Antibody substitutions against an EthD domain-containing protein

The target was an EthD domain-containing protein from the Terrabacteria group: MYKLTVLYPVPADPAAFDAHYSSVHVPLVHELPGLLRLEVAHVVATPDGSTPPYHLMAELYFADIESLQASMGGPQGQAAAADMSNFSSGATMLVCAVTP

The starting binder was an antibody Fv: VH: QVQLVQSGAEVKKPGASVKVSCKASGYTSTKDLMHWVRQAPGQGLEWMGRIFGLTGGTKYAPRLQDRVTMTRDTSTSTVYMELSSLRSEDTAVYYCARWDLSDDKGTYYWGQGTTVTVSS VL: DVVMTQSPLSLPVTLGQPASISCKSSQSLLYFLFFYKLNWFQQRPGQSPRRLIYEASKRDSGVPDRFSGSGSGTDFTLKISRVEAEDVGVYYCMQNLELPDTFGQGTRLEIK

The predicted pose of the binder on its target:
């Protein structure tokens, strides 16, 4: 199992970010072929109380690296990537092998 | 079959603005990226920016960012590119190019081009 | 900005012979461990550009199989196995990994 981890930096307008993300971006992500699961989490704190550098984290699960790559490289993945600039200044993306 | 039809040639003076339209005819999906690319006489291609059809979200080339605006009218399947504060260096053929993200092959095609001449 | 460098800039070719055009990028064009965000366009005299190749090696719809793309990382090649008269024009590589999208200088292919 593989996942794509997406970390969104703190936006200028968190309410506008959340509104667009939930109403526009999440539906685009659910169109991704081979997507097994989407987890979305808002960052609320760091353990030391410092200001978190991220607002929201998404985790997209796929059966294998090939299905992740095919999904992200296909038209649905490109539409989701194109939408990211509408609500975020950028994102850190990590391709991870999931260990049981 | 989708065709991109651009507005006609323009002659402008320095300091003016130009607005070029690009209309998609035939089947059209809003899941597309509409790019604008220009070509000065005898020169290569320069990317100006793009608009995402689904959301209207734009990205512009940094060196044009303060002079270019791209908009869309989804009811007419038309995108617009406006370039302000024109200079003689902006004399070029302006192309729209569509990347259709609604199918697996991602069809990519160009308009016929619009000649913009900036002269005093 | 990612700099795209083509060679040669002028390519005279005999009809029916192969042609090869090189494109080098100033950084890797790898996307999601597998895809290269490298495209090839053809511009025939007096016409709009046309995409030939996307993702370094995939032919666009309606592109003859005599056109092929290859390469990885920063080094890419467009090949025409047998040049035809209709292939006269300027060929551009373009990266779309990082904004702004950037083009190579172009390679003028002519029949000698």
């Amino acid at each position: 199992m593989y996942k794509l981890t997406v970390l969104y930096p703190v936006p200028a307008d968190p309410a506008a970010f959340d509104a667009h993300y939930s109403s526009v971006h999440v539906p685009l992500v659910h169109e991704l072929p081979g997507l097994l699961r989407l987890e979305v989490a808002h960052v609320v704190a760091t353990p030391d109380g410092s200001t978190p550098p991220y607002h929201l984290m998404a985790e997209l699960y796929f059966a294998d690296i090939e299905s992740l790559q095919a999904s992200m490289g296909g038209p649905q993945g490109q539409a989701a990537a194109a939408d990211m600039s509408n609500f975020s200044s950028g994102a850190t993306m990590l391709v991870c092998a999931v260990t049981p | 079959q989708v065709q991109l039809v651009q507005s006609g040639a323009e002659v402008k003076k320095p300091g003016a603005s130009v607005k070029v339209s690009c209309k998609a005819s035939g089947y059209t999906s809003t899941k597309d990226l509409m790019h604008w690319v220009r070509q000065a006489p005898g020169q290569g291609l320069e990317w100006m920016g793009r608009i995402f059809g689904l959301t209207g979200g734009t990205k512009y080339a940094p060196r044009l960012q303060d002079r270019v605006t791209m908009t869309r009218d989804t009811s007419t399947s038309t995108v617009y590119m406006e370039l302000s504060s024109l200079r003689s260096e902006d004399t070029a053929v302006y192309y729209c190019a569509r990347w259709d993200l609604s199918d697996d092959k991602g069809t990519y095609y160009w308009g016929q081009g619009t000649t913009v001449t900036v002269s005093s | 900005d990612v700099v795209m460098t083509q060679s040669p800039l002028s390519l005279p070719v005999t009809l029916g012979q192969p042609a090869s055009i090189s494109c080098k990028s100033s950084q890797s064009l790898l996307y999601f461990l597998f895809f290269y965000k490298l495209n090839w366009f053809q511009q025939r005299p007096g016409q709009s550009p046309r995409r030939l190749i996307y993702e370094a090696s995939k032919r666009d719809s309606g592109v003859p199989d005599r056109f092929s793309g290859s390469g990885s990382g920063t080094d890419f090649t467009l090949k025409i196995s047998r040049v035809e008269a209709e292939d006269v024009g300027v060929y551009y590589c373009m990266q779309n990994l990082e904004l702004p999208d950037t083009f190579g200088q172009g390679t003028r292919l002519e029949i000698k």

The site was largely helical. Heavy and light chain residues carry the prefixes H: and L:, target residues have none, and numbering is sequential along each chain. At the start, the heavy chain lay against Leu28 and the stretch from Gln78 to Asn86, with H:Lys31 forming a salt bridge to Glu31. In CDR-L1, L:Phe32 nestled among Leu4, Leu68, Met72 and Val95.

All structures and outcomes here were computed, and none was confirmed by experiment. Each design was built on and compared with the best so far, called the reference.

The first design combined H:Leu101 to Ser with L:Glu55 to Met, and predicted binding was essentially unchanged. The CDR-H3 leucine had rested on Gln78 and Ala79, whereas serine met Pro75 and Gln76. Methionine made fuller contact with Gly73 than glutamate had. Gains and losses may have cancelled, and neither substitution was kept.

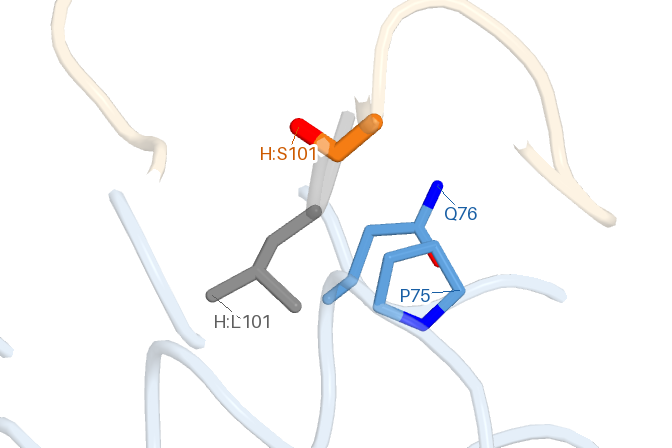
H:Leu101 to Ser near Pro75 and Gln76, with the old binder overlaid on the new pose, the old side chain gray, the new one orange and target residues blue. Dashes in these pictures mark polar contacts in a single prediction; only those that persist from model to model count as bonds in the text.

Pairing H:Leu101 to Gly with H:Asp104 to Asn greatly reduced predicted binding. Glycine removed the side chain covering Gln78 and Ala79, while the aspartate had only grazed Pro75 and Gln76. The antibody could not be placed reliably, so the cause remained uncertain.

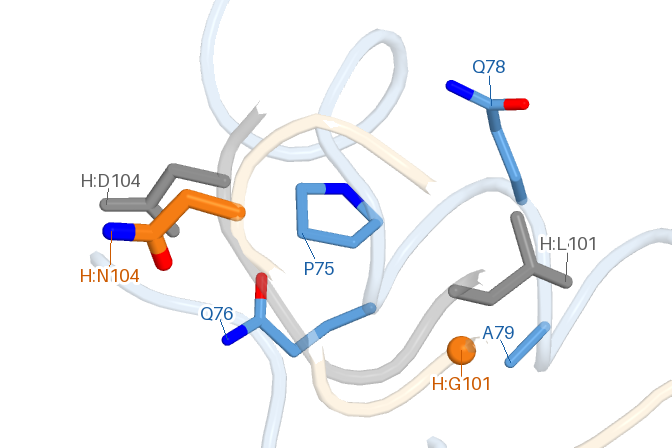
H:Leu101 to Gly and H:Asp104 to Asn, with Pro75, Gln76, Gln78 and Ala79.

With H:Asp103 to Leu, predicted binding was reduced. This CDR-H3 aspartate had only brushed Pro75, and the variant gave no dependable pose, so the contacts did not explain the loss.

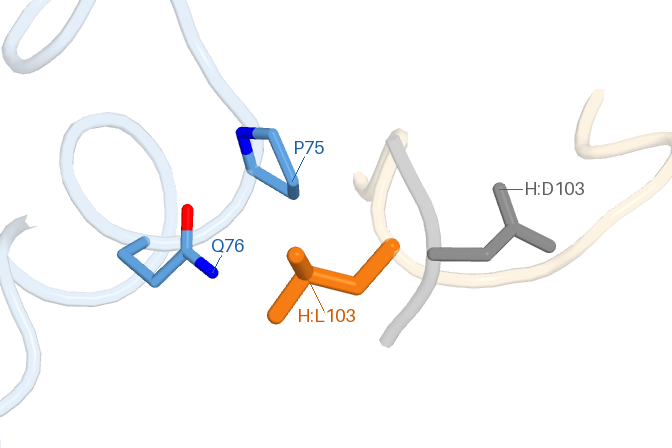
H:Asp103 to Leu, overlaid on the earlier pose beside Pro75 and Gln76.

H:Lys31 to Tyr together with L:Lys37 to Leu reduced predicted binding. Tyrosine lay against Glu31 and Gln76 but could not replace the salt bridge, while leucine pressed closer to Gln78. The antibody shifted, gaining contacts at Met72 and Pro75 but losing its CDR-H2 contacts with Leu28, Asp83 and Asn86. Either substitution could have been responsible.

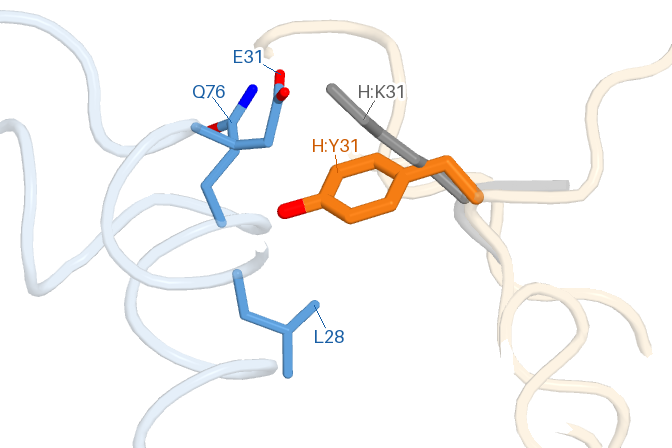
H:Lys31 to Tyr near Leu28, Glu31 and Gln76, with the old binder overlaid on the new pose.

Changing H:Leu101 to Thr alone reduced predicted binding. No reliable pose emerged. Leucine's packing on Gln78 and Ala79 was probably useful, although serine had been tolerated here, perhaps helped by the accompanying L:Met55.

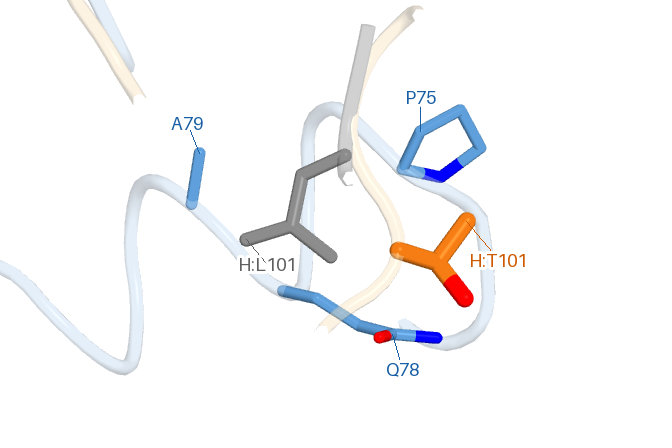
H:Leu101 to Thr, with Pro75, Gln78 and Ala79.

L:Phe34 to Val improved predicted binding, and this design became the reference. Both side chains sat against Gln69 from CDR-L1, so the contacts offered no clear explanation. A compact group may simply have fitted beside that polar residue more easily than a ring.

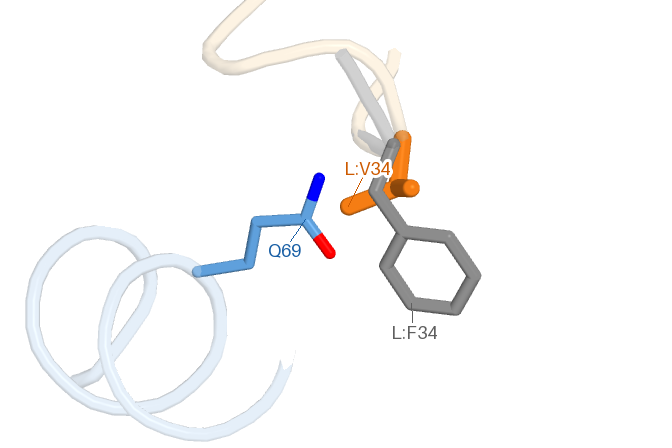
L:Phe34 to Val beside Gln69.

Combining H:Arg50 to Lys with L:Tyr31 to Phe sharply reduced predicted binding. In the reference, the CDR-H2 arginine rested on Ala82 and the CDR-L1 tyrosine skimmed Met72 and Ala81. The variant could not be positioned with confidence. Both substitutions look conservative, yet each gave up hydrogen-bonding capacity, which may have mattered.

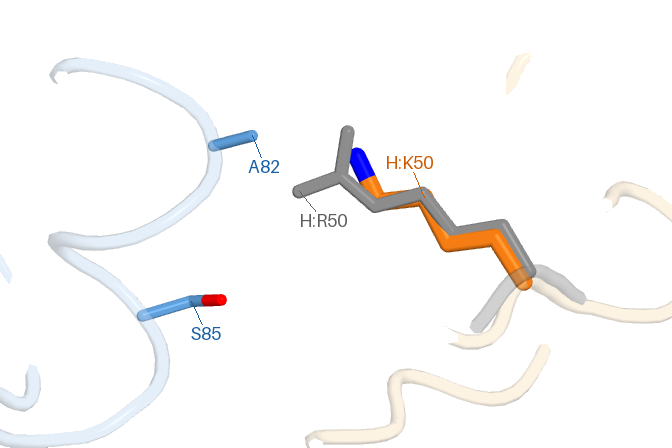
H:Arg50 to Lys, overlaid on the earlier pose near Ala82 and Ser85.

When L:Lys37 to Leu was tried by itself, predicted binding was reduced. Lysine had just reached Gln78, and leucine held no consistent contact with the target. A long, polar side chain may better suit this edge of the site.

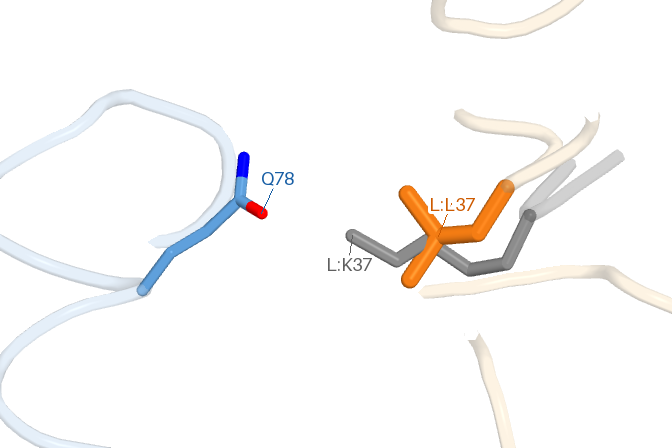
L:Lys37 to Leu beside Gln78.

A design carrying H:Arg50 to Trp and H:Asp103 to Met showed greatly reduced predicted binding. Tryptophan still met Ala82, but the pose moved, and methionine lay against Pro33 and Ala70 instead of near Pro75. H:Leu33 slid from Ala82 to Pro75 and Gln78, and CDR-H2 lost contacts with Asp83 and Leu28. The bulky ring may have displaced the antibody, though its effect was not isolated.

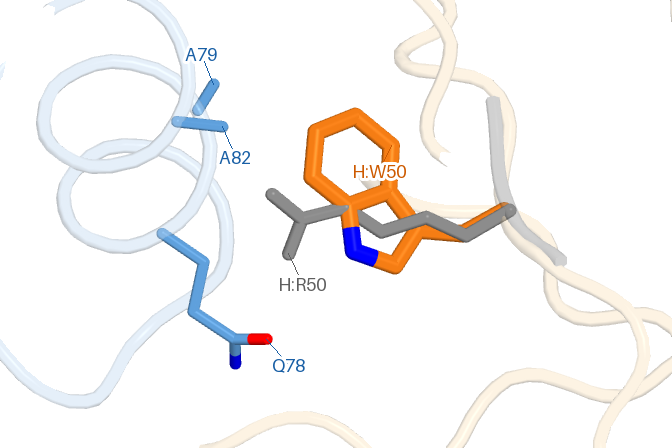
H:Arg50 to Trp near Gln78, Ala79 and Ala82, with the old binder overlaid on the new pose.

On its own, L:Tyr31 to Phe reduced predicted binding. Without the hydroxyl, the ring still grazed Met72 but no longer reached Ala81, and neighbouring L:Phe32 lost a contact with Met93. The tyrosine may have helped seat the loop despite touching so little itself.

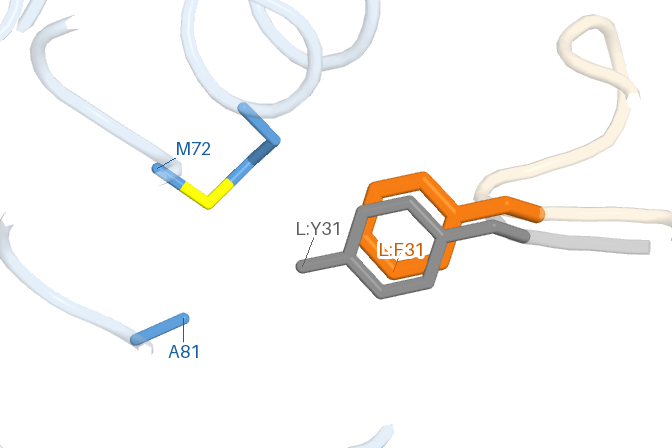
L:Tyr31 to Phe, with Met72 and Ala81.

L:Tyr31 to Phe plus the reversal L:Val34 to Phe reduced predicted binding by a large margin. The light touch on Ala81 disappeared again, while L:Phe34 stayed against Gln69. New CDR-H2 contacts with Leu28 and His20 did not compensate. The result was consistent with two separately unfavourable phenylalanines adding up.

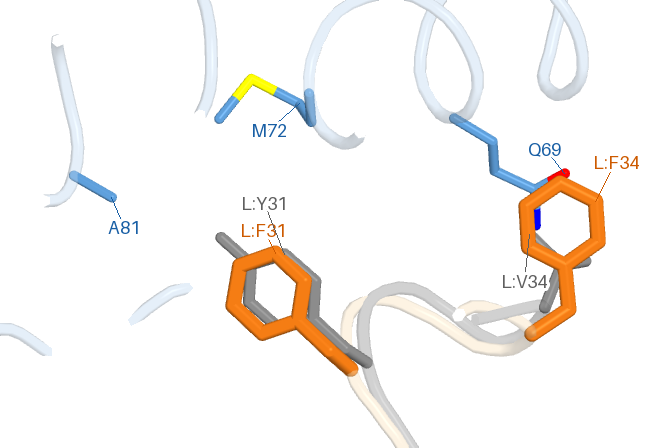
L:Tyr31 to Phe and L:Val34 to Phe, with Gln69, Met72 and Ala81.

With H:Trp99 to Leu, predicted binding was improved, and the substitution joined L:Val34 in the reference. The CDR-H3 tryptophan had leaned on Gln78, which leucine scarcely reached, while H:Lys31 gained a contact with Ala79. Removing bulk may have let the heavy chain settle better against the helix.

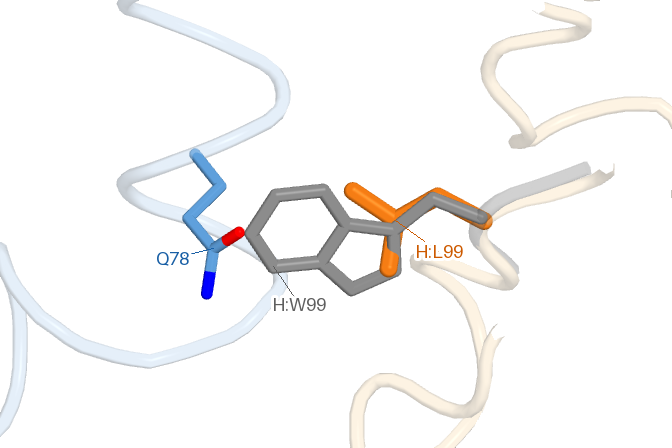
H:Trp99 to Leu beside Gln78.

H:Phe52 to Ile, made alongside L:Val34 to His, strongly reduced predicted binding. The CDR-H2 ring had covered Ala79 and Asp83, whereas isoleucine made only glancing contact with Ala82, Asp83 and Asn86. H:Lys31 also lost Ala79. Histidine stayed against Gln69, which made the missing ring the likelier cause, though the two effects were not separated.

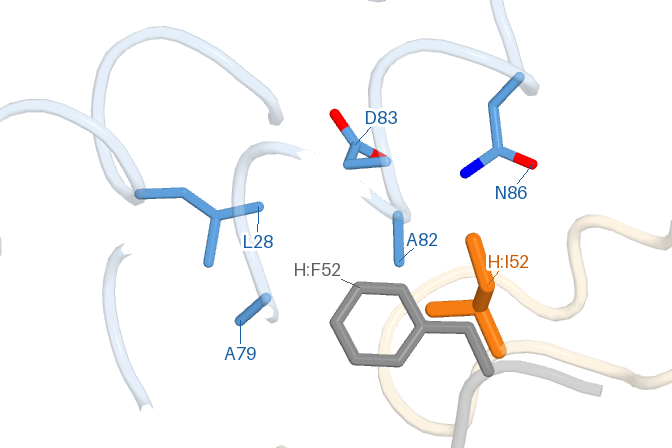
H:Phe52 to Ile, with Leu28, Ala79, Ala82, Asp83 and Asn86.

As a single substitution, H:Lys31 to Tyr reduced predicted binding. Tyrosine kept the Ala79 contact and reached Leu28, but the salt bridge to Glu31 was gone. Pairing charges appeared to be worth more at this CDR-H1 position than added hydrophobic contact.

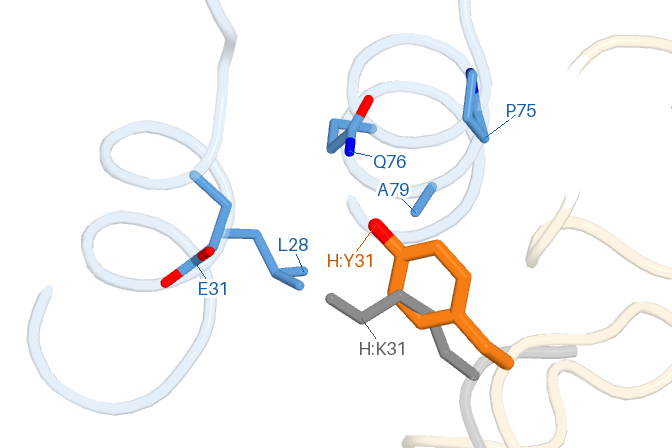
H:Lys31 to Tyr, with Leu28, Glu31, Pro75, Gln76 and Ala79.

Together, H:Thr107 to Ser and L:Leu99 to Phe improved predicted binding, and both were kept. Neither H:Thr107 nor its replacement touched the target consistently. In CDR-L3, phenylalanine just reached Ser85 where leucine had made no lasting contact, while H:Leu33 lost Ala82. These small changes did not explain the gain, and neither substitution could be credited alone.

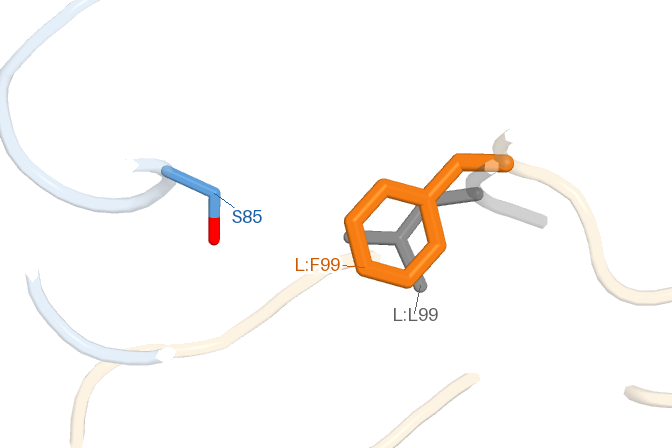
L:Leu99 to Phe beside Ser85.

The best design overall carried H:Trp99 to Leu, H:Thr107 to Ser, L:Phe34 to Val and L:Leu99 to Phe. Its predicted binding was greatly improved over the start, and its interface was modelled with confidence.

Its sequence was: VH: QVQLVQSGAEVKKPGASVKVSCKASGYTSTKDLMHWVRQAPGQGLEWMGRIFGLTGGTKYAPRLQDRVTMTRDTSTSTVYMELSSLRSEDTAVYYCARLDLSDDKGSYYWGQGTTVTVSS VL: DVVMTQSPLSLPVTLGQPASISCKSSQSLLYFLVFYKLNWFQQRPGQSPRRLIYEASKRDSGVPDRFSGSGSGTDFTLKISRVEAEDVGVYYCMQNLEFPDTFGQGTRLEIK

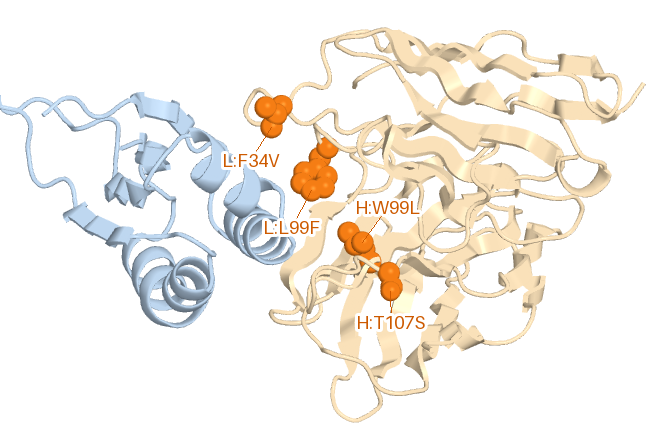
The whole final complex, with the target pale blue, the binder pale orange and side chains that differ from the start as orange spheres.

For this target, the predictions favoured a light chain anchored by a large hydrophobic side chain. L:Phe32 sat among Leu4, Leu68, Met72, Met93 and Val95 and made a backbone hydrogen bond to Gln69. Around it, L:Phe35 covered Gln69 and Gly73, while compact L:Val34 and hydroxyl-bearing L:Tyr31 each did better than phenylalanine.

On the heavy chain, they favoured the positive charge of H:Lys31 opposite Glu31, the aromatic face of H:Phe52 over Ala79, Ala82 and Asp83, and aliphatic packing from H:Leu54 on Leu28 and H:Leu101 on Gln78 and Ala79. H:Arg50 formed hydrogen bonds to Ser85 and the backbone of Ala82, and H:Thr58 added a backbone hydrogen bond to Asn86. Of these anchors, L:Phe32, L:Phe35, H:Leu54 and H:Thr58 were never varied, so their roles rested on modelled contacts alone.

The predictions argued against trading the salt bridge for a ring, putting leucine in place of H:Asp103 or L:Lys37, or moving CDR-H2 off Leu28 and Asp83. They favoured keeping the anchors and trimming aromatic bulk where L:Val34 and H:Leu99 faced the target's glutamines.